# Interface edits in a minibinder against a Rhodococcus protein

The target was an endonuclease domain-containing protein from Rhodococcus.

Target sequence: MTGVGGLDRILALVDGGAASPPETHTRLLLIRAGLPAPETQIEVFDGDRFVARADLGWKQWRVLVEYDGSHHWTDPAQRTSDIERYALLPELGWTVIRVGADLLDRRSGVLVERVRDALRRAGAPV

Starting binder sequence: SRHWRRIERILLDELQEELEEVDIEDLEKVYKIFEKAVKENFKGYDPKELEKLLKEMRKIFEKELKKKKKRQ

Structure prediction before any mutation:
């Protein structure tokens, strides 16, 4: 937050507001905690092969945040493929933080600190 | 929903904090930038909930404007 950080922060709050309410809630919580504004809908590849699309994250630090109640996980065929893909993400160097309703609604401080720790370990200035 | 209520609280708190930091000559510009961004980015949400948020944002702006005018 240098120079115009306050204006940049409030504008970042509304970018990506078209995402689902729990995804938006998670994103705003992270921004309000002073973390770098996350990117949305991050696509991860292994070479030319598509592996996953995560709700939120930072490509720069290979950290992803995924709300576990996403409707994308209800397709049985897609769910099986996603399980295999998420086993691959750590092998590709990605840290994945999965967010459920309990963590988001009742333990948001724990969520924030898990994300901060992951970012810090990846070299982010947090 | 409960997520929307949390989103609403966060947006209103951040707006208030930002408006408290800006000078009176910039107050309306900052407010209008944020208002426009909220309208554009949340237009897919429930219209009644968005309208309530915009009303609360206006109240925050008007209160802060009065506060800063007294300081001049």
């Amino acid at each position: 937050m240098t120079g115009v950080g306050g204006l940049d922060r409030i504008l970042a709050l509304v970018d990506g507001g078209a995402a689902s309410p729990p995804e938006t809630h998670t994103r705003l919580l992270l921004i309000r905690a002073g973390l770098p504004a996350p990117e949305t809908q991050i696509e991860v590849f292994d070479g030319d092969r598509f592996v996953a699309r995560a709700d939120l994250g930072w490509k720069q630090w290979r950290v992803l945040v995924e709300y576990d109640g996403s409707h994308h996980w209800t397709d049985p065929a897609q769910r099986t493929s996603d399980i295999e893909r998420y086993a691959l993400l750590p092998e590709l160097g990605w840290t994945v933080i999965r967010v459920g309703a309990d963590l988001l609604d009742r333990r948001s401080g724990v969520l924030v600190e898990r994300v901060r720790d992951a970012l810090r370990r990846a070299g982010a200035p947090v | 929903s409960r997520h929307w209520r949390r989103i609403e609280r966060i947006l209103l708190d951040e707006l208030q904090e930002e408006l408290e930091e800006v000078d009176i000559e910039d107050l309306e510009k900052v407010y209008k930038i944020f208002e426009k961004a909220v309208k554009e980015n949340f237009k897919g949400y429930d219209p009644k909930e968005l309208e309530k948020l915009l009303k609360e944002m206006r109240k925050i702006f008007e209160k802060e404007l009065k506060k800063k005018k007294k300081r001049q």

Every structure and binding outcome described here was computed, not measured.

## The target's Pro21–Arg32 helix and its surroundings

Round 1 changed binder histidine 3 to lysine, phenylalanine 34 to tyrosine and alanine 37 to methionine. His3 had touched target Pro21 and Pro22 and hydrogen-bonded to His25; the other two lay by target Val14. Predicted binding was reduced, and the variant could not be placed reliably.

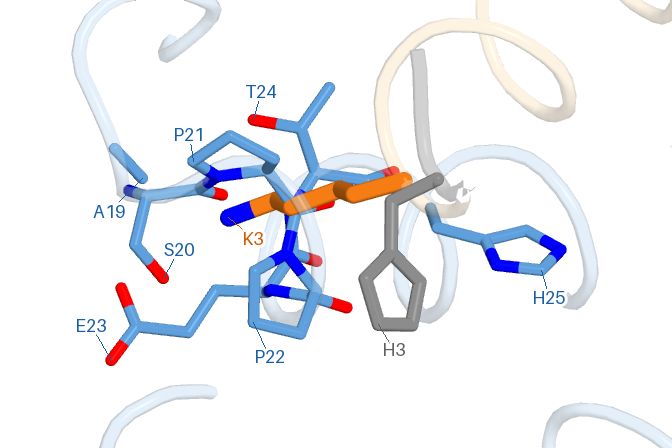
Histidine 3 to lysine, overlaid on the earlier pose near target Pro21 and His25, with the old side chain gray, the new orange and target residues blue. Each close-up shows one of several predicted models, with close polar atoms joined by dashes; a bond that most other predictions lack is treated as absent in the text.

Round 2 changed isoleucine 7 to leucine, aspartate 13 to phenylalanine and tyrosine 45 to phenylalanine. Ile7 had nestled among target Pro21, Thr24, His25 and Leu28, Asp13 had paired with target Arg32, and Tyr45 had hydrogen-bonded to target Gly17, Ala19 and Thr24. The edits were predicted to weaken binding. The pose was uncertain, but losing two polar groups may have mattered.

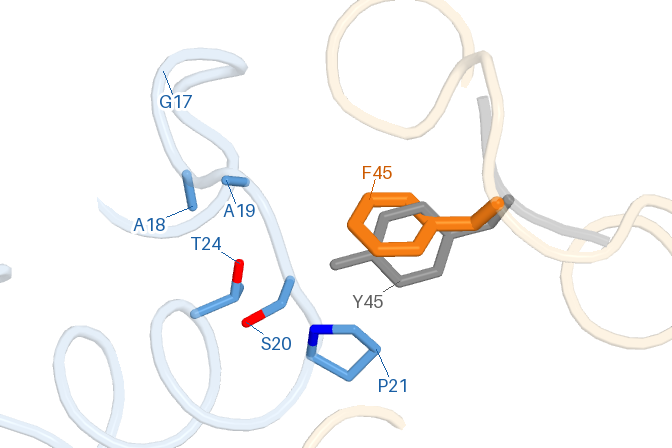
Tyrosine 45 to phenylalanine near target Gly17, Ala19 and Thr24.

Round 3 changed isoleucine 7 to threonine, leucine 11 to histidine and phenylalanine 34 to leucine. The first two had shared target Leu28, while Phe34 covered target Ile10 and Val14. The modelled interface deteriorated, leaving no dependable pose. Polar replacements plausibly suited this hydrophobic surface poorly.

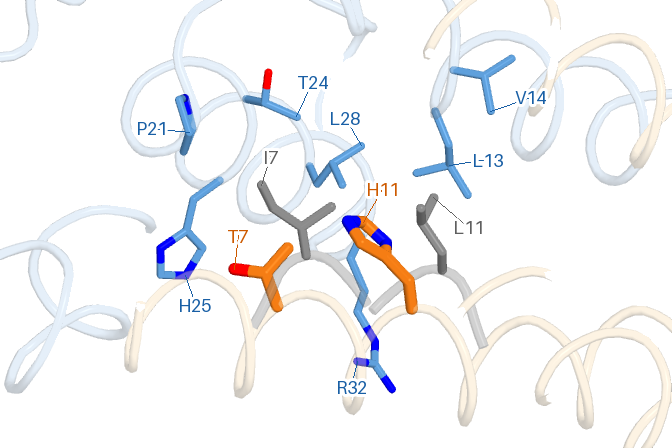
Isoleucine 7 to threonine and leucine 11 to histidine, overlaid on the earlier pose near target Leu28.

Round 4 changed histidine 3 to phenylalanine, arginine 6 to tyrosine and glutamate 17 to glutamine. His3 and Arg6 had contacted target His25, and Glu17 had paired with target Arg32. The combination was predicted to impair binding, with no reliable pose to explain why. The starting design remained the incumbent.

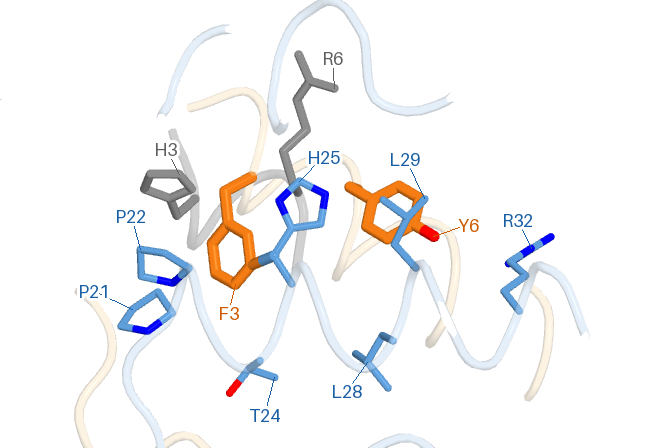
Histidine 3 to phenylalanine and arginine 6 to tyrosine near target Pro22 and His25.

## The target's Asp15–Gly17 loop and flanking helices

Round 5 changed asparagine 41 to glutamine in the binder's second helix, where Asn41 had touched target Val14. Predicted binding was improved, and the variant became the incumbent. Gln41 kept that contact and hydrogen-bonded to the backbone of target Gly16 and Gly17, probably because its extra methylene brought the amide within reach.

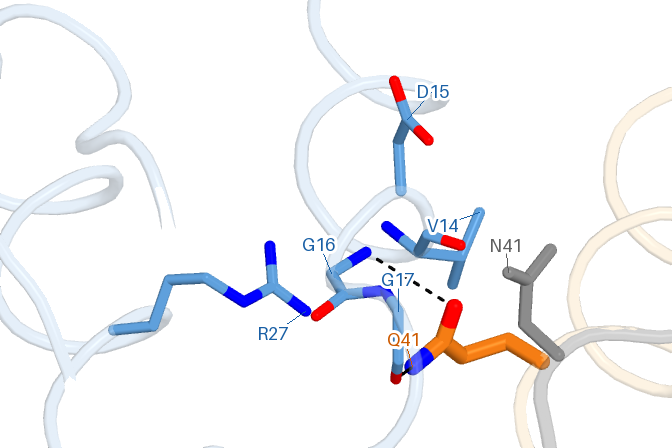
Asparagine 41 to glutamine near target Val14, Gly16 and Gly17.

Round 6 changed serine 1, histidine 3 and isoleucine 33 each to tryptophan. Ser1 had grazed target Pro21, His3 had met target Pro21, Pro22 and His25, and Ile33 had rested against target Leu7 and Leu11. The modelled interface deteriorated sharply. No reliable pose emerged; the bulky indoles may have been hard to accommodate.

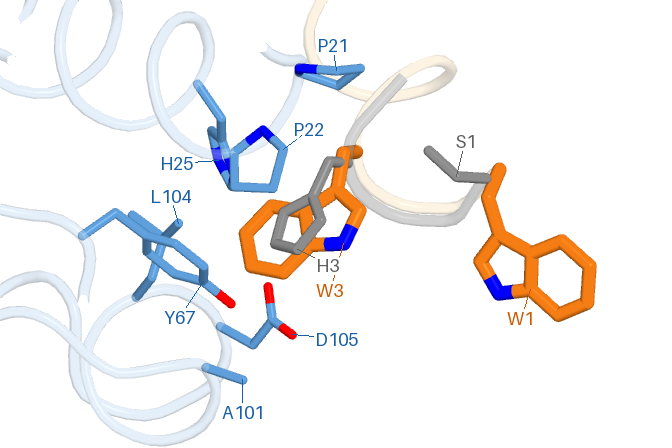
Histidine 3 and serine 1 to tryptophan near target Pro21, Pro22 and His25.

Round 7 changed phenylalanine 42 to serine, replacing a ring that lay against target Thr24. This edit alone was predicted to weaken binding greatly. The pose became uncertain, suggesting that hydrophobic bulk here supported the interface or the binder's own fold.

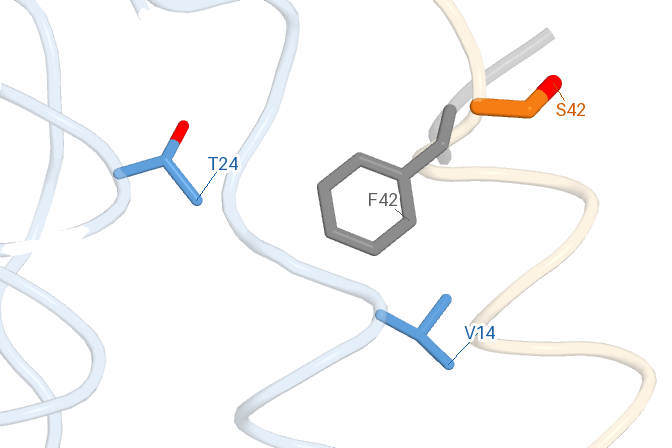
Phenylalanine 42 to serine near target Val14 and Thr24.

Round 8 changed arginine 2 to tryptophan, isoleucine 7 to asparagine and leucine 11 to tyrosine. Arg2 had formed a salt bridge with target Asp105, and the others had both contacted target Leu28. Predicted binding was greatly reduced. Placement was unreliable, though burying a polar amide at position 7 could have been costly.

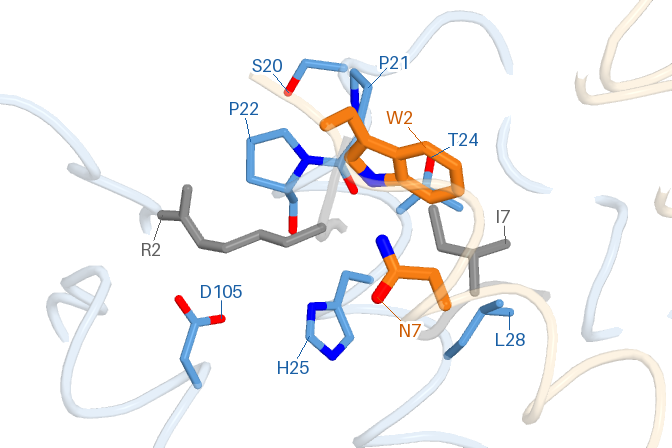
Isoleucine 7 to asparagine and arginine 2 to tryptophan, overlaid on the earlier pose near target His25 and Asp105.

Round 9 changed arginine 2 to tyrosine, isoleucine 7 to phenylalanine and glutamine 41 to valine. These had engaged the target's Asp105, Pro21–Leu28 stretch and glycine loop, respectively. The edits were predicted to impair binding severely. No pose was trustworthy, but valine could not have reproduced glutamine's side-chain hydrogen bonds.

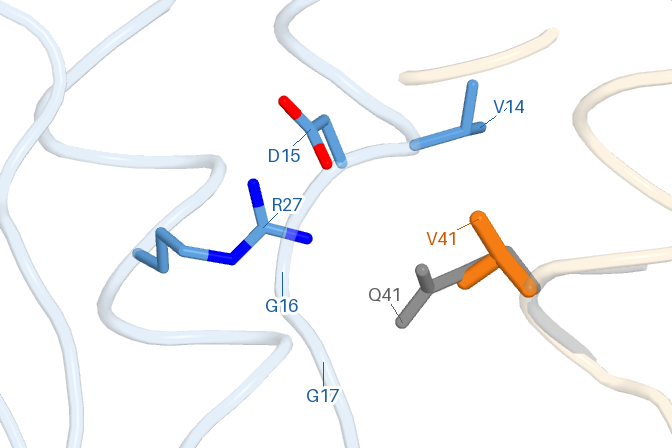
Glutamine 41 to valine, overlaid on the earlier pose near target Gly16 and Gly17.

Round 10 changed isoleucine 33 to tyrosine, at a position touching target Leu7 and Leu11. Predicted binding was reduced. Tyr33 also reached target Ile10, but binder Leu11 lost target Leu13 and binder Phe34 lost target Val14. The larger ring may have disturbed neighbouring packing.

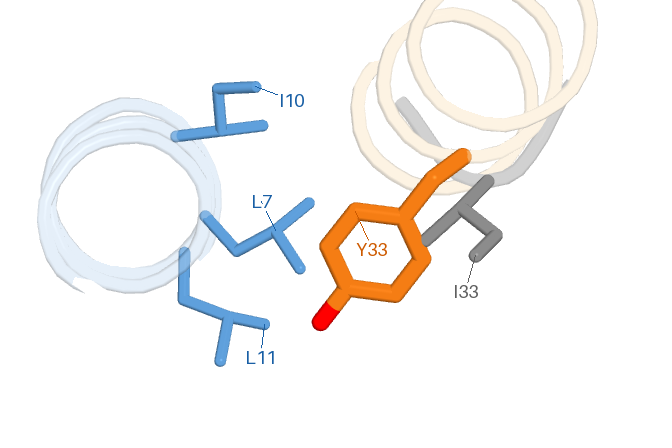
Isoleucine 33 to tyrosine near target Leu7, Ile10 and Leu11.

Round 11 changed binder isoleucine 10 to phenylalanine, valine 30 to lysine and glutamine 41 to leucine. Ile10 had touched target Leu28 and Arg32, Val30 target Val4, and Gln41 the target's glycine loop. The modelled interface deteriorated greatly, and the pose was unresolved. Added charge beside a hydrophobic patch and the missing amide were possible causes.

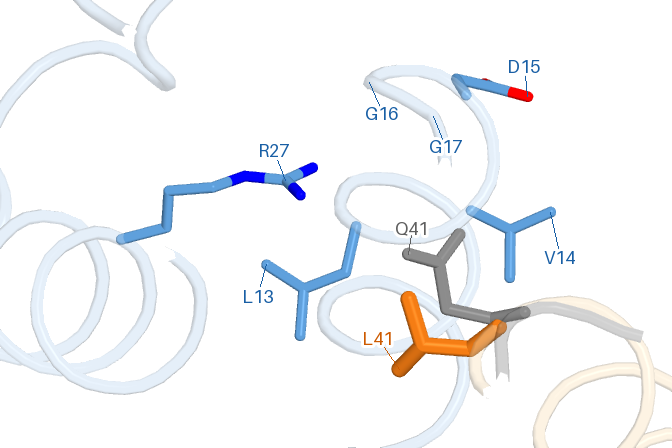
Glutamine 41 to leucine near target Val14, Gly16 and Gly17.

Round 12 changed isoleucine 10 to lysine, isoleucine 33 to leucine and tyrosine 45 to phenylalanine. Their target partners had included Arg32, Leu7 and Thr24, respectively. The set was predicted to weaken binding substantially and gave no dependable pose. Lysine may have repelled target Arg32, while phenylalanine lacked the hydrogen-bonding hydroxyl.

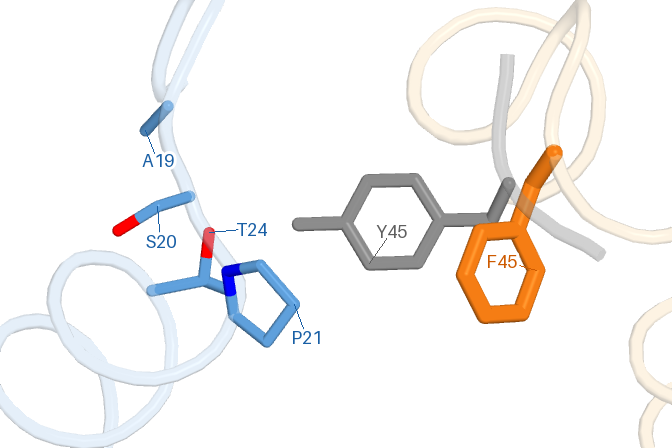
Tyrosine 45 to phenylalanine, overlaid on the earlier pose near target Ala19 and Thr24.

Round 13 changed histidine 3 to isoleucine, aspartate 26 to glutamate and glutamine 41 to serine. His3 had hydrogen-bonded to target His25, Asp26 had brushed target Val4, and Gln41 had held the target's glycine loop. Predicted binding was sharply reduced. Placement was uncertain, but serine was perhaps too short to reach the loop.

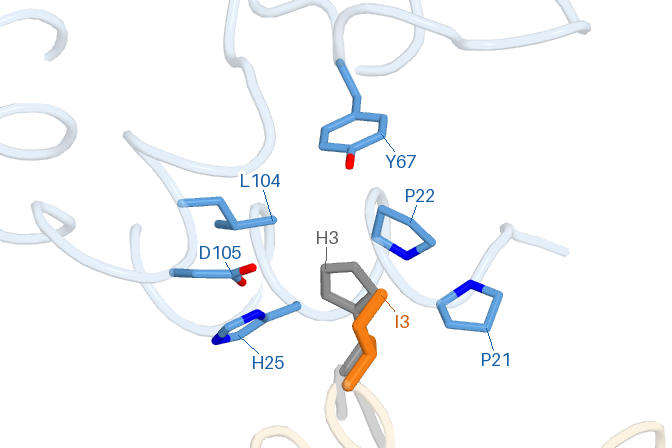
Histidine 3 to isoleucine near target Pro21, Pro22 and His25.

## The target's first helix and the wider binding face

Round 14 changed glutamate 18 to isoleucine, aspartate 23 to proline and alanine 37 to glycine. Glu18 had lain against target Gly6 and Ile10, Asp23 in the binder's loop had no lasting target partner, and Ala37 had grazed target Leu11 and Val14. The edits were predicted to strengthen binding greatly, and all entered the incumbent. Ile18 contacted target Ile10, plausibly suiting it better than a carboxylate, while proline may have stiffened the loop. Their contributions were not separated.

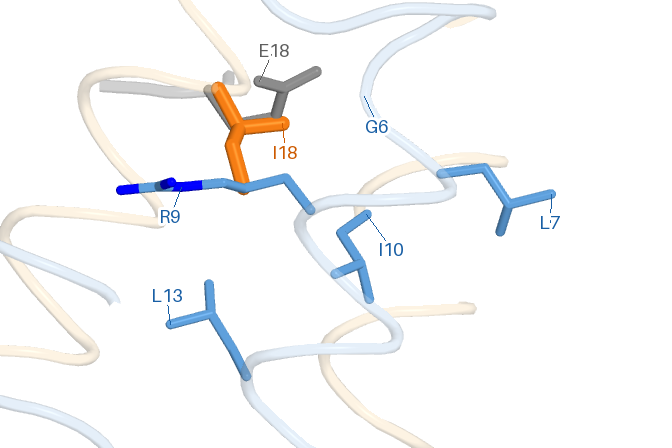
Glutamate 18 to isoleucine near target Gly6 and Ile10.

Round 15 changed binder isoleucine 10 to methionine, glutamate 17 to threonine and valine 38 to proline. Ile10 had touched target Leu28 and Arg32, Glu17 had paired with that arginine, and Val38 had skimmed target Val14. The modelled interface deteriorated. Met10 added target His25 and Pro38 settled against target Val14, but the lost salt bridge or proline's strain on the helix may have outweighed these gains.

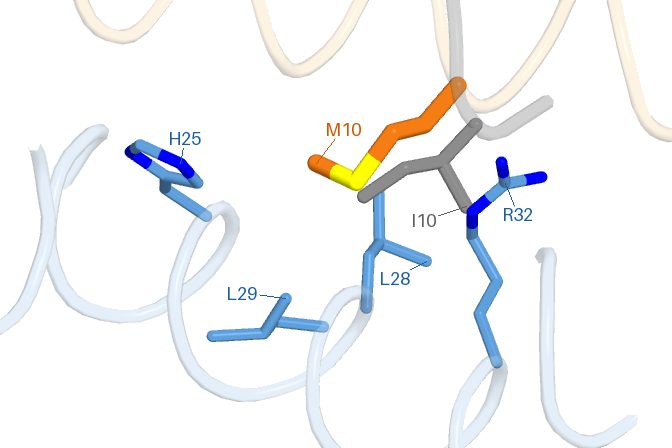
Isoleucine 10 to methionine near target His25, Leu28 and Arg32.

Round 16 changed glutamine 41 to glutamate, replacing the hydrogen-bond partner of target Gly16 and Gly17. Predicted binding was essentially unchanged, and the incumbent stayed. Glu41 kept only the Gly16 bond and approached the like-charged target Asp15, suggesting that reach mattered more than neutrality.

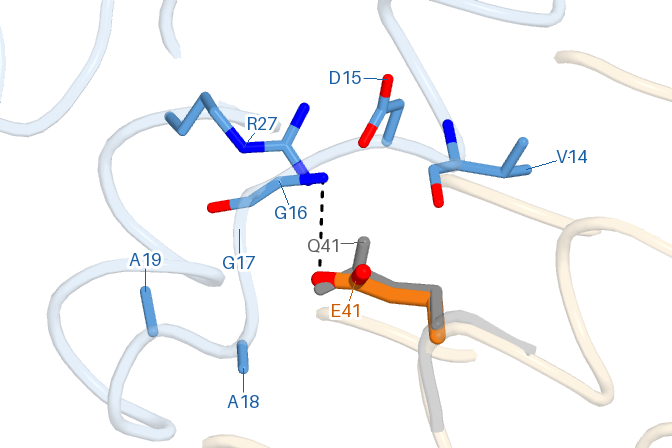
Glutamine 41 to glutamate near target Asp15, Gly16 and Gly17.

Round 17 changed arginine 2 to glutamine, leucine 11 to phenylalanine and phenylalanine 42 to isoleucine. These had contacted target Asp105, Leu28 and Thr24, respectively. Predicted binding stayed about level, and none was kept. Gln2 lost the salt bridge and Ile42 had no persistent target contact, while Phe11 added target Leu13. Gains and losses may have cancelled.

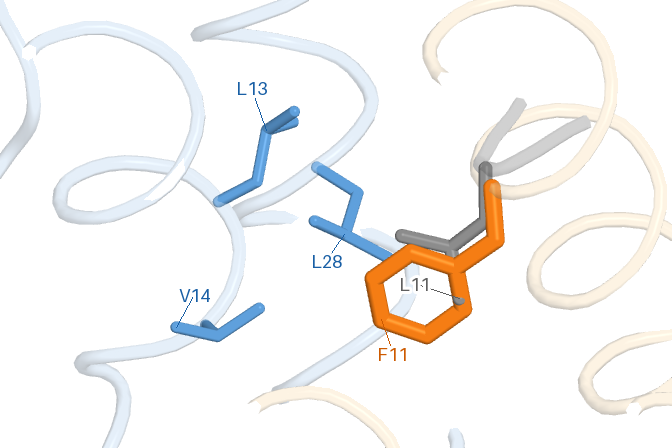
Leucine 11 to phenylalanine near target Leu13 and Leu28.

Round 18 changed histidine 3 to isoleucine, leucine 15 to phenylalanine and valine 30 to leucine. His3 had engaged target Pro21, Pro22 and His25, Leu15 had no consistent target partner, and Val30 had brushed target Gly5 and Ile10. The edits were predicted to improve binding and were retained. Ile3 kept both prolines, Phe15 reached target Ile10, and Leu30 covered target Gly6, Leu7 and Ile10, so fuller hydrophobic packing probably helped. Salt bridges also shifted: binder Arg6 replaced Arg2 at target Asp105, Glu21 gained target Arg9, and Glu17 lost target Arg32.

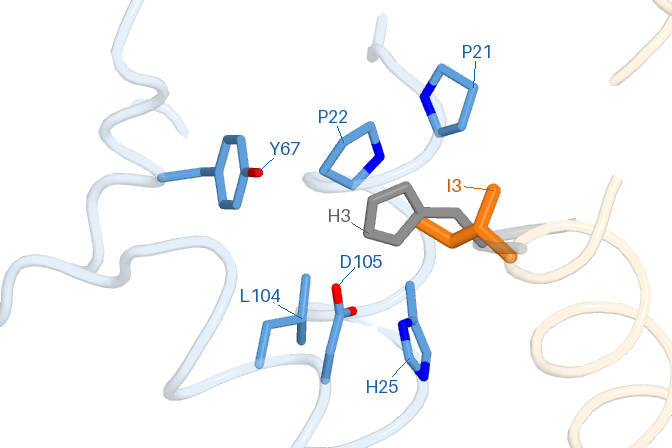
Histidine 3 to isoleucine near target Pro21, Pro22 and Asp105.

## The interface as a whole

The round 18 design was best overall, with predicted binding greatly improved over the start and a confidently modelled interface. It carried the edits from rounds 5, 14 and 18.

Final binder sequence: SRIWRRIERILLDEFQEILEEVPIEDLEKLYKIFEKGVKEQFKGYDPKELEKLLKEMRKIFEKELKKKKKRQ

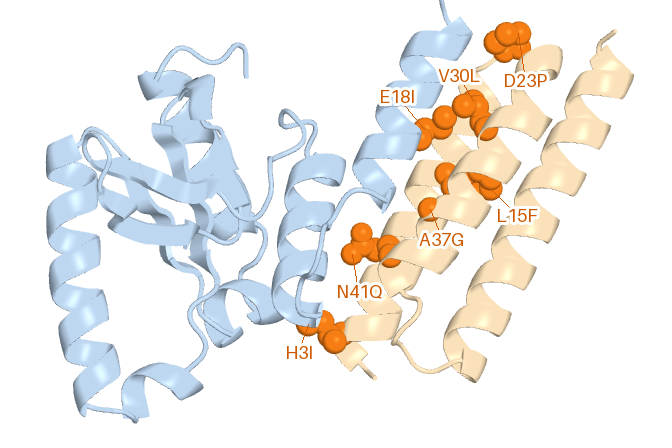
The final complex, with the target pale blue, the binder pale orange and side chains differing from the start as orange spheres.

The predictions favored hydrophobic coverage of two target helices. Binder Ile3, Ile7, Ile10 and Leu11 lined the target's Pro21–Arg32 helix, while Phe15, Ile18, Leu30, Ile33 and Phe34 surrounded target Ile10. Binder position 41 called for a polar side chain long enough to reach the target's Gly16 backbone, and position 42 apparently for hydrophobic bulk. At the edges, binder Arg6 and Glu21 complemented target Asp105 and Arg9.

Single edits argued against serine at binder position 42 and tyrosine at 33. More tentatively, because the edits came in groups, the predictions disfavored replacing Ile7, removing the Tyr45 hydroxyl, placing short or nonpolar residues at 41, and adding several tryptophans at once.